# Antibody Fv design against a Rhodobacterales exonuclease domain-containing protein

Target, an exonuclease domain-containing protein from Rhodobacterales (possibly one domain of it; its residues carry no prefix): MTDLVFIDLEASSLSEDSWPIELGICWLDEREKLRTGSKLIKPHPSWPSSAWSDASQKIHRITLAELENADDATDVAKWAFEVLADALLVSDAVDFDQRWLNRLMDTTSSSRSLKLISVQEAARQCFSSDAMSMFFRAYARGHSTHRAADDALRVGQAWRAALRKERRALAKN

Starting Fv (heavy chain H: and light chain L:, each numbered sequentially): VH: QVQLQESGPGLVKPSQTLSLTCSFSGFSLVFSSPSAGWIRQPSGKGLEWLAHIRSKGRKSYNPSLKSRLTISKDTSKNQVSLKITSVTAADTAVYFCARIMIYGVPFASWGQGTLVTVSS VL: DIQMTQSTSSLSASVGDRVTITCRASQSINNDLNWYQQKPGKAVKLLIYWASKLQSGVPSRFSGSGSGTDYTLTISSLQQEDFATYFCQQSRLGTLTFGQGTKLEIK

Computed backbone of the complex, before any changes:
Amino acid sequence: MTDLVFIDLEASSLSEDSWPIELGICWLDEREKLRTGSKLIKPHPSWPSSAWSDASQKIHRITLAELENADDATDVAKWAFEVLADALLVSDAVDFDQRWLNRLMDTTSSSRSLKLISVQEAARQCFSSDAMSMFFRAYARGHSTHRAADDALRVGQAWRAALRKERRALAKN
Amino acid sequence: QVQLQESGPGLVKPSQTLSLTCSFSGFSLVFSSPSAGWIRQPSGKGLEWLAHIRSKGRKSYNPSLKSRLTISKDTSKNQVSLKITSVTAADTAVYFCARIMIYGVPFASWGQGTLVTVSS
Amino acid sequence: DIQMTQSTSSLSASVGDRVTITCRASQSINNDLNWYQQKPGKAVKLLIYWASKLQSGVPSRFSGSGSGTDYTLTISSLQQEDFATYFCQQSRLGTLTFGQGTKLEIK
């Protein structure tokens, strides 16, 4: 079984030149408890300040002042590689999250990258059709708080429900 | 629930190679392969990280000891091993293996430790 | 190369006390800090990870706090089983260092 991490990013805006402001992760520990973590990201000097959106700020509620006190983008990128490189990284918004993650990783001098897959692809790889249906039903009942760790947790909660469904089906056979 | 057990020689002569093995037992649906690190503690002293190896085989070594260390794993046996070359009396310590929690917490579960004495 | 300092090597306290153990990093580690408990004859136990996250099975009287270079472990009401040596450890950027340890003893 592959190690799974559910990942979400918050960003300065939804524009094509937007940049990441928060990285959140969720995983299932050995006792099937959901664990989370997050890091705010100080804007890298190469990222355009014009890509900051007041509309997006009203949603995620992270201020530029908080970001100026956060860890440097390059240090967050190095941390993300150390923690995540050996895991299967799952996102419910791959097109946006992959772009923001790539922008974060590009702040390093290395050619290292972190590839995401969609929750649909991950569920197809891991679950029977019944467990996959459980995942999407449980996911639909959750809600976003618009913070990266909590939004990753929503995916993780649905995944745990599906995993337990799959395990029960296997035990009956 | 994952349990770790260190296995080592107890006594090693100076200049020889110290070989240690960590065996894993216990099951979890999220547990994919052994990921472990090695930490040592000389008598009456603090903890010193030596090396760790991750699920896909990526390795990290304490820079001050890197030239003498080799970490490896055998996923079919659920084992992680450490070799330390050219040992001296300074390598006398209790050696612990500890499981790396996959997502940023390196030492979630520890073995009981095994004493290794380097003496002529 | 990040050095971790626990300035207090030994601390005396009584059951029921609130106990605080401190740890300082030589540079900012952005909450990449873990706390461990060691008792003679027993496996080392992870208590807190990422500065403030409680590990599975650890009693809620344990908590972690801090940021930047300065971190604390707090035991809100000390129990008999809490007398042990406590180590902080940084996990920033793939290299790992431990503090020297703080031994918590019966007063």

All structures and outcomes here are computed predictions, and none is confirmed by experiment.

## Step 1: L:L93->F

With L:L93->F in CDR-L3, the binder is expected to bind far more tightly. The starting design cannot be placed reliably on the target, whereas L:F93 now rests against the helical residues D75 and K78. A broad aromatic ring may cover the carbon portions of these charged side chains better than leucine can. This variant becomes the reference, the design that later replacements build on.

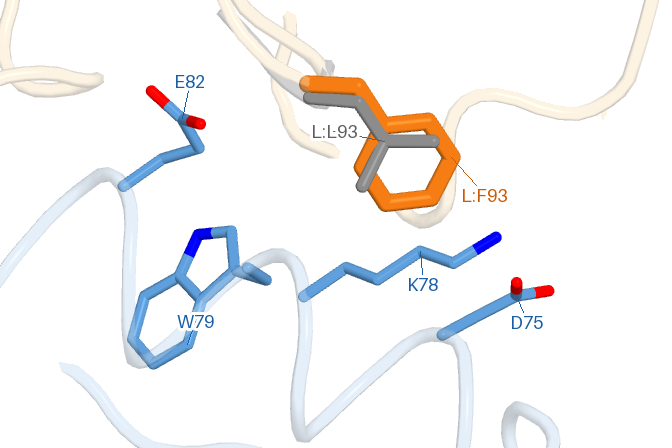
L:L93->F with the old side chain in gray, the new one in orange, and target residues D75, K78, W79 and E82 in blue. Dashes in these pictures mark polar contacts in a single prediction; the text follows the consensus of the predictions, so the two can differ.

## Step 2: L:Q55->Y

For the L:Q55->Y variant, the modelled interface binds worse. The CDR-L2 glutamine only grazes R35, and tyrosine merely brushes E30 and R35, so the larger ring seems to find little to bury itself against. Neighboring L:S56 gains a hydrogen bond to R35, and the contacts do not explain the decline. The reference keeps L:Q55.

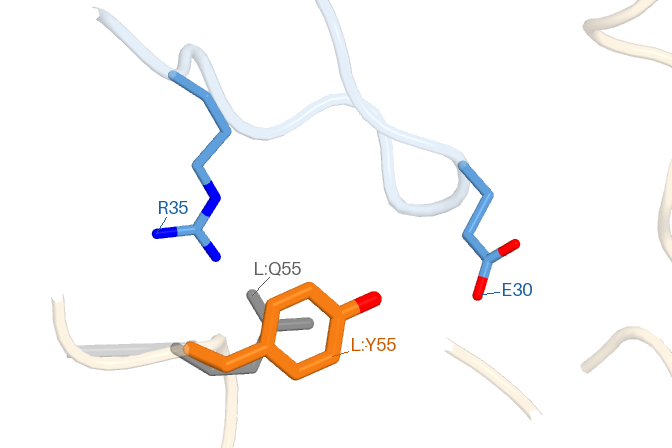
L:Q55->Y beside target residues E30 and R35.

## Step 3: L:R92->N

The short version for L:R92->N: much worse predicted binding. This CDR-L3 arginine forms salt bridges with D71 and D75, despite lying near the positive K39. With asparagine, the binder has no reliable placement. A short, neutral amide probably lacks both the reach and the charge to hold this acidic patch. L:R92 stays.

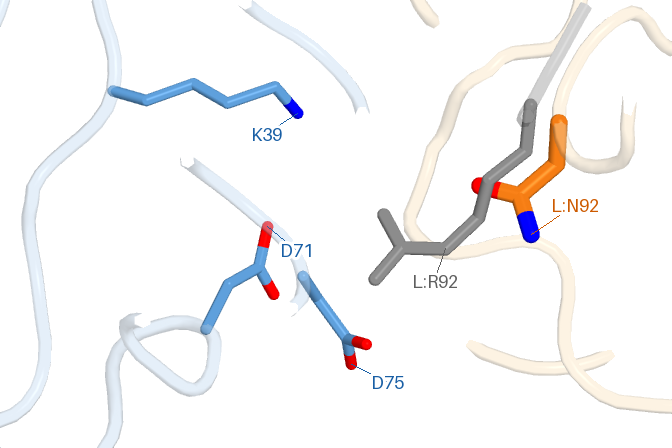
L:R92->N with target residues K39, D71 and D75.

## Step 4: H:P106->F

H:P106->F appears inconsequential for predicted binding. Neither proline nor phenylalanine makes lasting contact with the target from this CDR-H3 position. Elsewhere, H:R54 gains a hydrogen bond to the E82 backbone while H:V105 loses its packing against W27, changes that may offset each other. The reference is unchanged.

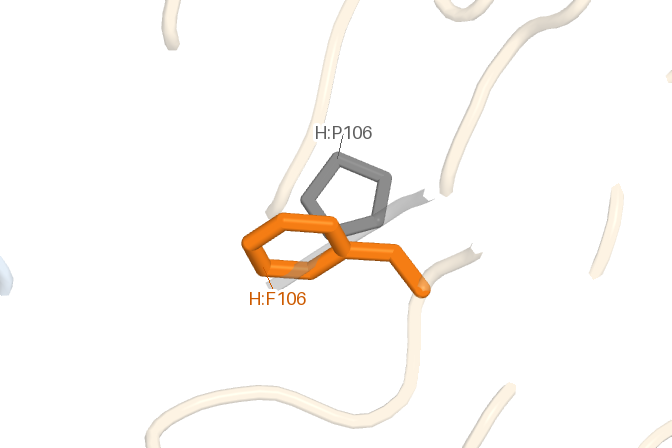
H:P106->F, with no target residue near enough to draw.

## Step 5: H:S55->Y and H:V105->Y

If H:S55->Y and H:V105->Y are made, binding is predicted to be far poorer. In the reference, H:S55 in CDR-H2 skims D86, and H:V105 in CDR-H3 sits against W27 on a target strand. The variant yields no trustworthy complex. One or both tyrosines may be too bulky, but their effects cannot be separated. Neither is kept.

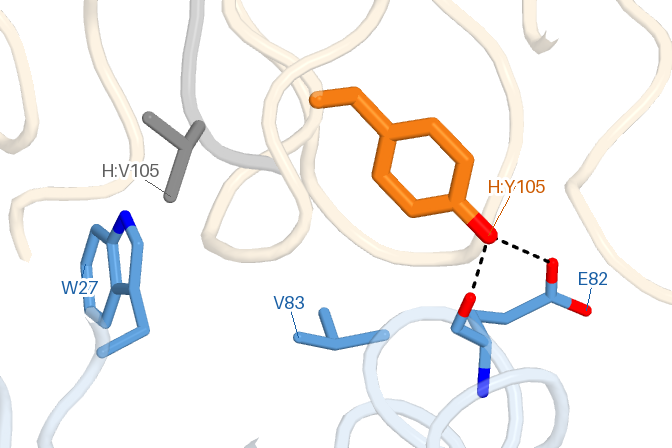
H:V105->Y with target residues W27, E82 and V83.

## Step 6: H:R54->Y and H:P106->F

Set against the reference, the variant with H:R54->Y and H:P106->F shows superior computed binding. In CDR-H2, tyrosine trades the arginine's salt bridge with E82 for a hydrogen bond and still lies against D86. H:S55 gains a hydrogen bond to D3 and the H:K56 backbone gains one to D86, while H:S109 loses its bond to E30.

H:F106 again has no stable contact, and alone it made little difference in step 4, so the tyrosine is the likelier cause. Its rigid ring may seat the loop better while its hydroxyl still satisfies E82. Both replacements enter the reference.

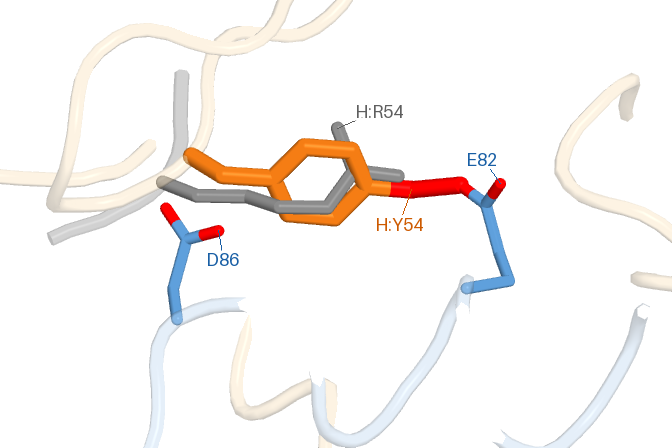
H:R54->Y next to target residues E82 and D86.

## Step 7: H:Y54->P and H:S55->K

With H:Y54->P and H:S55->K, the binder is expected to bind far less tightly. The old residues hydrogen-bond to E82 and D3 respectively, and the variant can no longer be positioned with confidence. Proline removes the aromatic ring and hydroxyl and may distort CDR-H2, while lysine may not fit where serine does. Either could be responsible, and both are discarded.

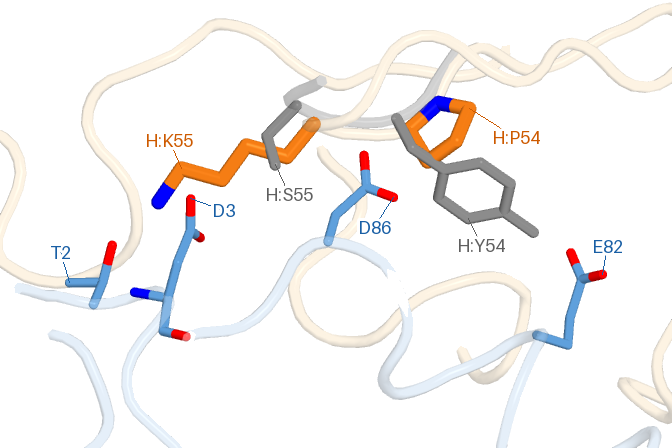
H:Y54->P and H:S55->K, with the variant laid onto the earlier design's pose, near target residues T2, D3, E82 and D86.

## Step 8: H:V30->Q and L:W50->V

For the variant with H:V30->Q and L:W50->V, the modelled interface binds far worse. L:W50 in CDR-L2 spans I25, W27 and G37 on the strands and the helical W79, whereas valine holds none of them. In CDR-H1, H:V30 rests on T2, but glutamine only brushes M1. The hydrogen bonds from H:S55 to D3 and from L:D32 to W79 also disappear.

New packing of H:I102 against D3 and V5, and of H:Y103 against I25, does not compensate. Losing a large ring from a nonpolar patch is a plausible cause, although neither replacement is tested alone. The reference stands.

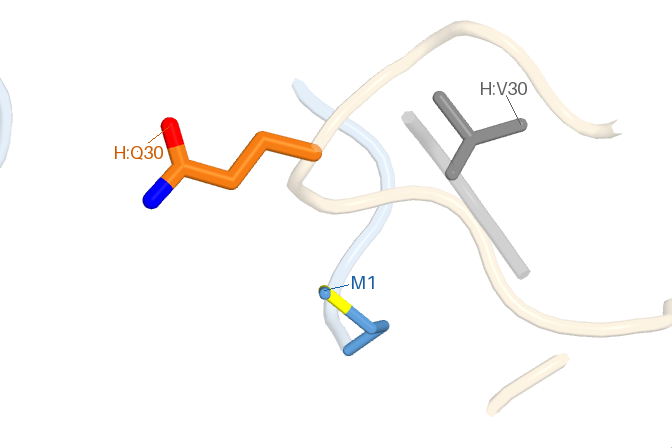
H:V30->Q near target residue M1, with the old binder laid onto the new pose.

## Step 9: H:Y103->P

The short version for H:Y103->P: better predicted binding. The CDR-H3 tyrosine engages loop residues, hydrogen-bonding to D3 and lying against D3 and A87. Proline instead nestles among V5, I25, W27 and V83. H:I102 takes over the packing against D3 and A87, and H:G104 forms a backbone-to-backbone hydrogen bond with V83, though H:S55 loses its bond to D3. A compact nonpolar ring seems to suit this hydrophobic cluster and may also stiffen the loop. H:P103 joins the reference.

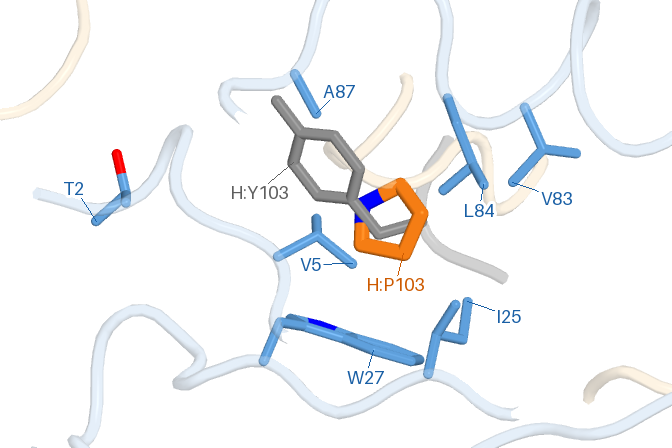
H:Y103->P among target residues including V5, I25, W27, V83 and A87.

## Step 10: L:S56->N

L:S56->N appears to have little effect on predicted binding. The CDR-L2 serine hydrogen-bonds to R35, whereas asparagine leans on R31. H:R58 also picks up contact with A85. This looks like an even exchange, and the reference retains serine.

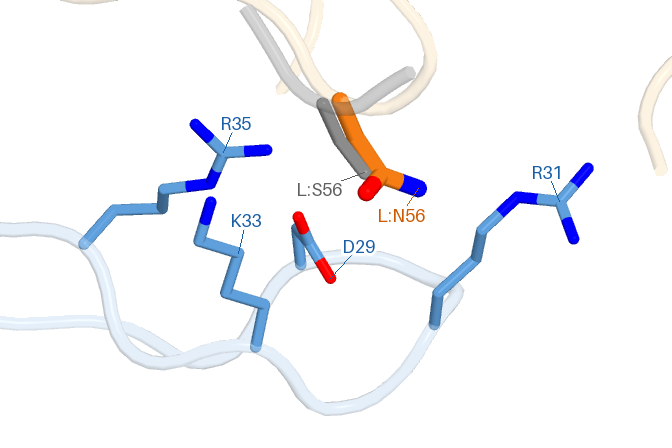
L:S56->N with target residues D29, R31, K33 and R35.

## Step 11: L:L54->W

If L:L54->W is made, binding is predicted to be comparable. Leucine hydrogen-bonds to R35 through its backbone, and tryptophan makes only glancing contact there. The side chain at this CDR-L2 position probably contributes little. The replacement is not adopted.

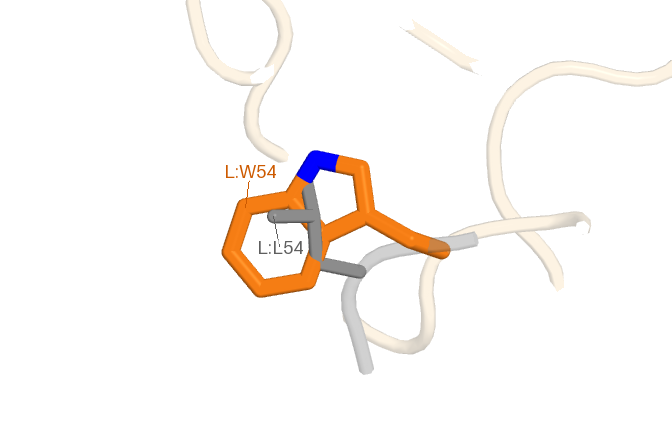
L:L54->W, with no target residue close enough to show.

## Step 12: H:L29->N, H:S32->V, H:S60->R and H:M101->E

Set against the reference, the variant with H:L29->N, H:S32->V, H:S60->R and H:M101->E shows superior computed binding. H:S60 and H:M101 have no persistent target contact, but their replacements do. H:R60 in CDR-H2 reaches E82 to form a salt bridge. H:E101 in CDR-H3 hydrogen-bonds to W27 and lies against W27 and D29, despite sharing the latter's negative charge. In CDR-H1, position 29 stays out of contact, and position 32 shifts its faint touch from D3 to M1.

In exchange, H:I102 leaves A87, H:P103 leaves V5, and H:G104 loses its bond to V83. The new polar contacts plausibly outweigh these losses, but no single replacement can be credited. All four enter the reference.

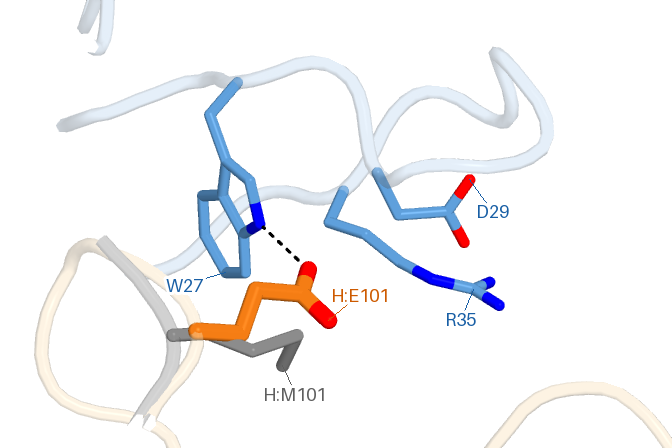
H:M101->E with target residues W27, D29 and R35.

## Step 13: H:Y54->K, H:R58->K, H:I102->S and L:N30->Y

With H:Y54->K, H:R58->K, H:I102->S and L:N30->Y, the binder is expected to bind less tightly. H:K54 hydrogen-bonds to the E82 backbone but lacks the tyrosine's packing against E82 and D86. H:K58 keeps the salt bridge with E82, losing the one with D86 and the bond to the E82 backbone. H:S102 hydrogen-bonds to D3 instead of packing there, and the backbone bond to W27 goes. In CDR-L1, L:Y30 keeps the backbone bond to K39 and still touches D71, but no longer hydrogen-bonds to it.

Elsewhere, H:K56 bonds to the D86 backbone, H:P103 regains V5, and H:E101 parts from D29. The decline may reflect several small losses together. None of these replacements is kept.

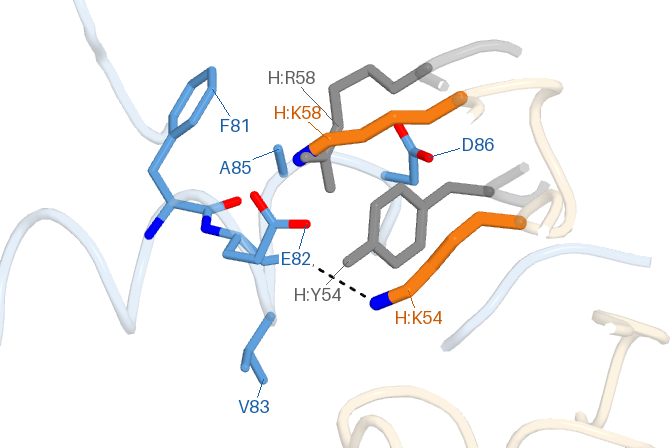
H:Y54->K and H:R58->K with target residues F81, E82, V83, A85 and D86.

## Step 14: H:N29->S and H:I102->L

For the variant with H:N29->S and H:I102->L, the modelled interface binds about as well. Heavy-chain position 29 remains out of contact, and leucine reproduces isoleucine's packing against D3 and its backbone bond to W27, as suits so similar a side chain. L:L54 gains a backbone hydrogen bond to R35 without evident benefit. The reference is unchanged.

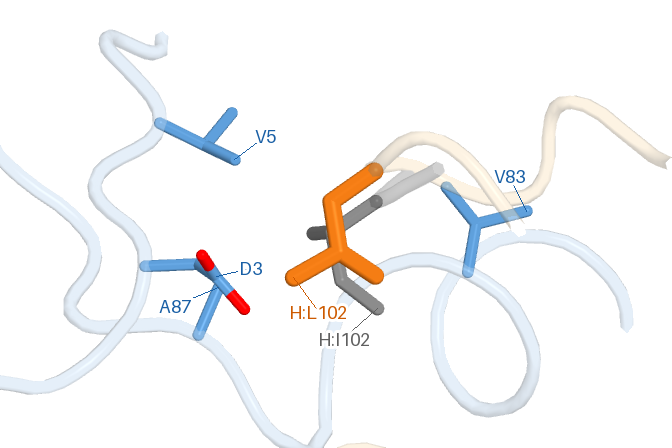
H:I102->L with target residues D3, V5, V83 and A87.

## Step 15: H:P34->L and H:I102->V

If H:P34->L and H:I102->V are made, binding is predicted to be comparable. Neither residue at CDR-H1 position 34 engages the target steadily. Valine still rests against D3 but lacks the backbone bond to W27, a loss perhaps balanced by a new hydrogen bond from H:S33 to D3. Neither replacement is adopted.

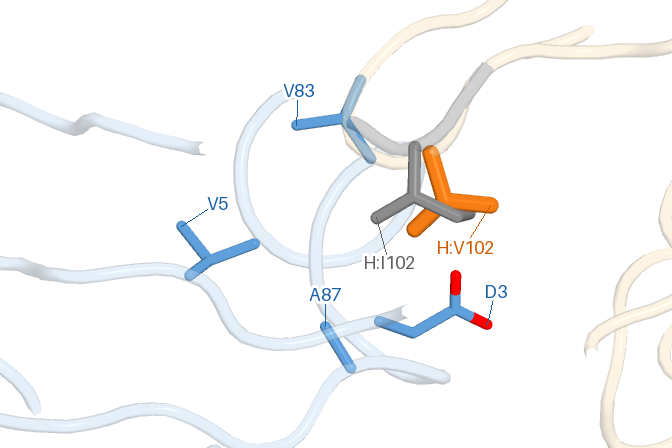
H:I102->V with target residues D3, V5, V83 and A87.

## Final design

The best design is the reference from step 12, which has a confidently modelled interface and is predicted to bind far better than the start. It carries L:L93->F, H:L29->N, H:S32->V, H:R54->Y, H:S60->R, H:M101->E, H:Y103->P and H:P106->F.

Final Fv: VH: QVQLQESGPGLVKPSQTLSLTCSFSGFSNVFVSPSAGWIRQPSGKGLEWLAHIYSKGRKRYNPSLKSRLTISKDTSKNQVSLKITSVTAADTAVYFCARIEIPGVFFASWGQGTLVTVSS VL: DIQMTQSTSSLSASVGDRVTITCRASQSINNDLNWYQQKPGKAVKLLIYWASKLQSGVPSRFSGSGSGTDYTLTISSLQQEDFATYFCQQSRFGTLTFGQGTKLEIK

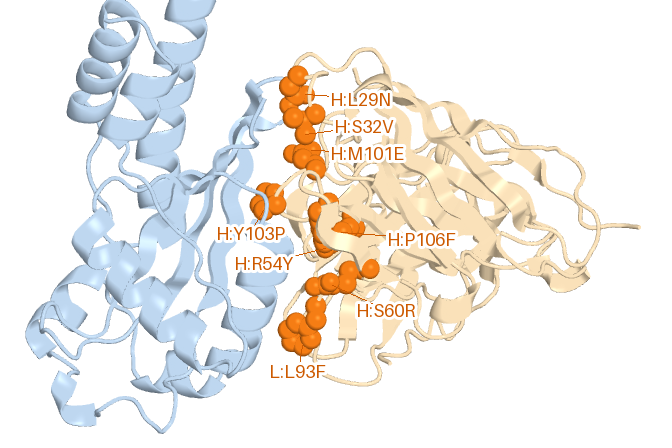
The final complex, with the target in pale blue, the binder in pale orange, and side chains that differ from the start as orange spheres.

## What this target wants from a binder

The predictions favor nonpolar rings on the patch formed by I25, W27, W79 and V83: a broad tryptophan at L:50 and a compact proline at H:103, with framework residue L:Y49 also against W27. They favor aromatics along the helical face too, with L:F93 against D75 and K78 and the hydrogen-bonding H:Y54 at E82.

Around these, they favor arginines facing acidic residues: L:R92 at D71 and D75, H:R58 at E82 and D86, H:R60 at E82, and H:R99 at E30. Of these, only L:R92 is tested alone. Further polar contacts come from H:E101 at W27, L:N30 at K39 and D71, and L:D32 at K39 and W79. Isoleucine, leucine and valine all appear acceptable at H:102.

The predictions disfavor asparagine at L:92 and tyrosine at L:55. On the less direct evidence of combined replacements, they also advise against shrinking L:W50, putting proline or lysine at H:54, and adding bulk at H:55 or H:105.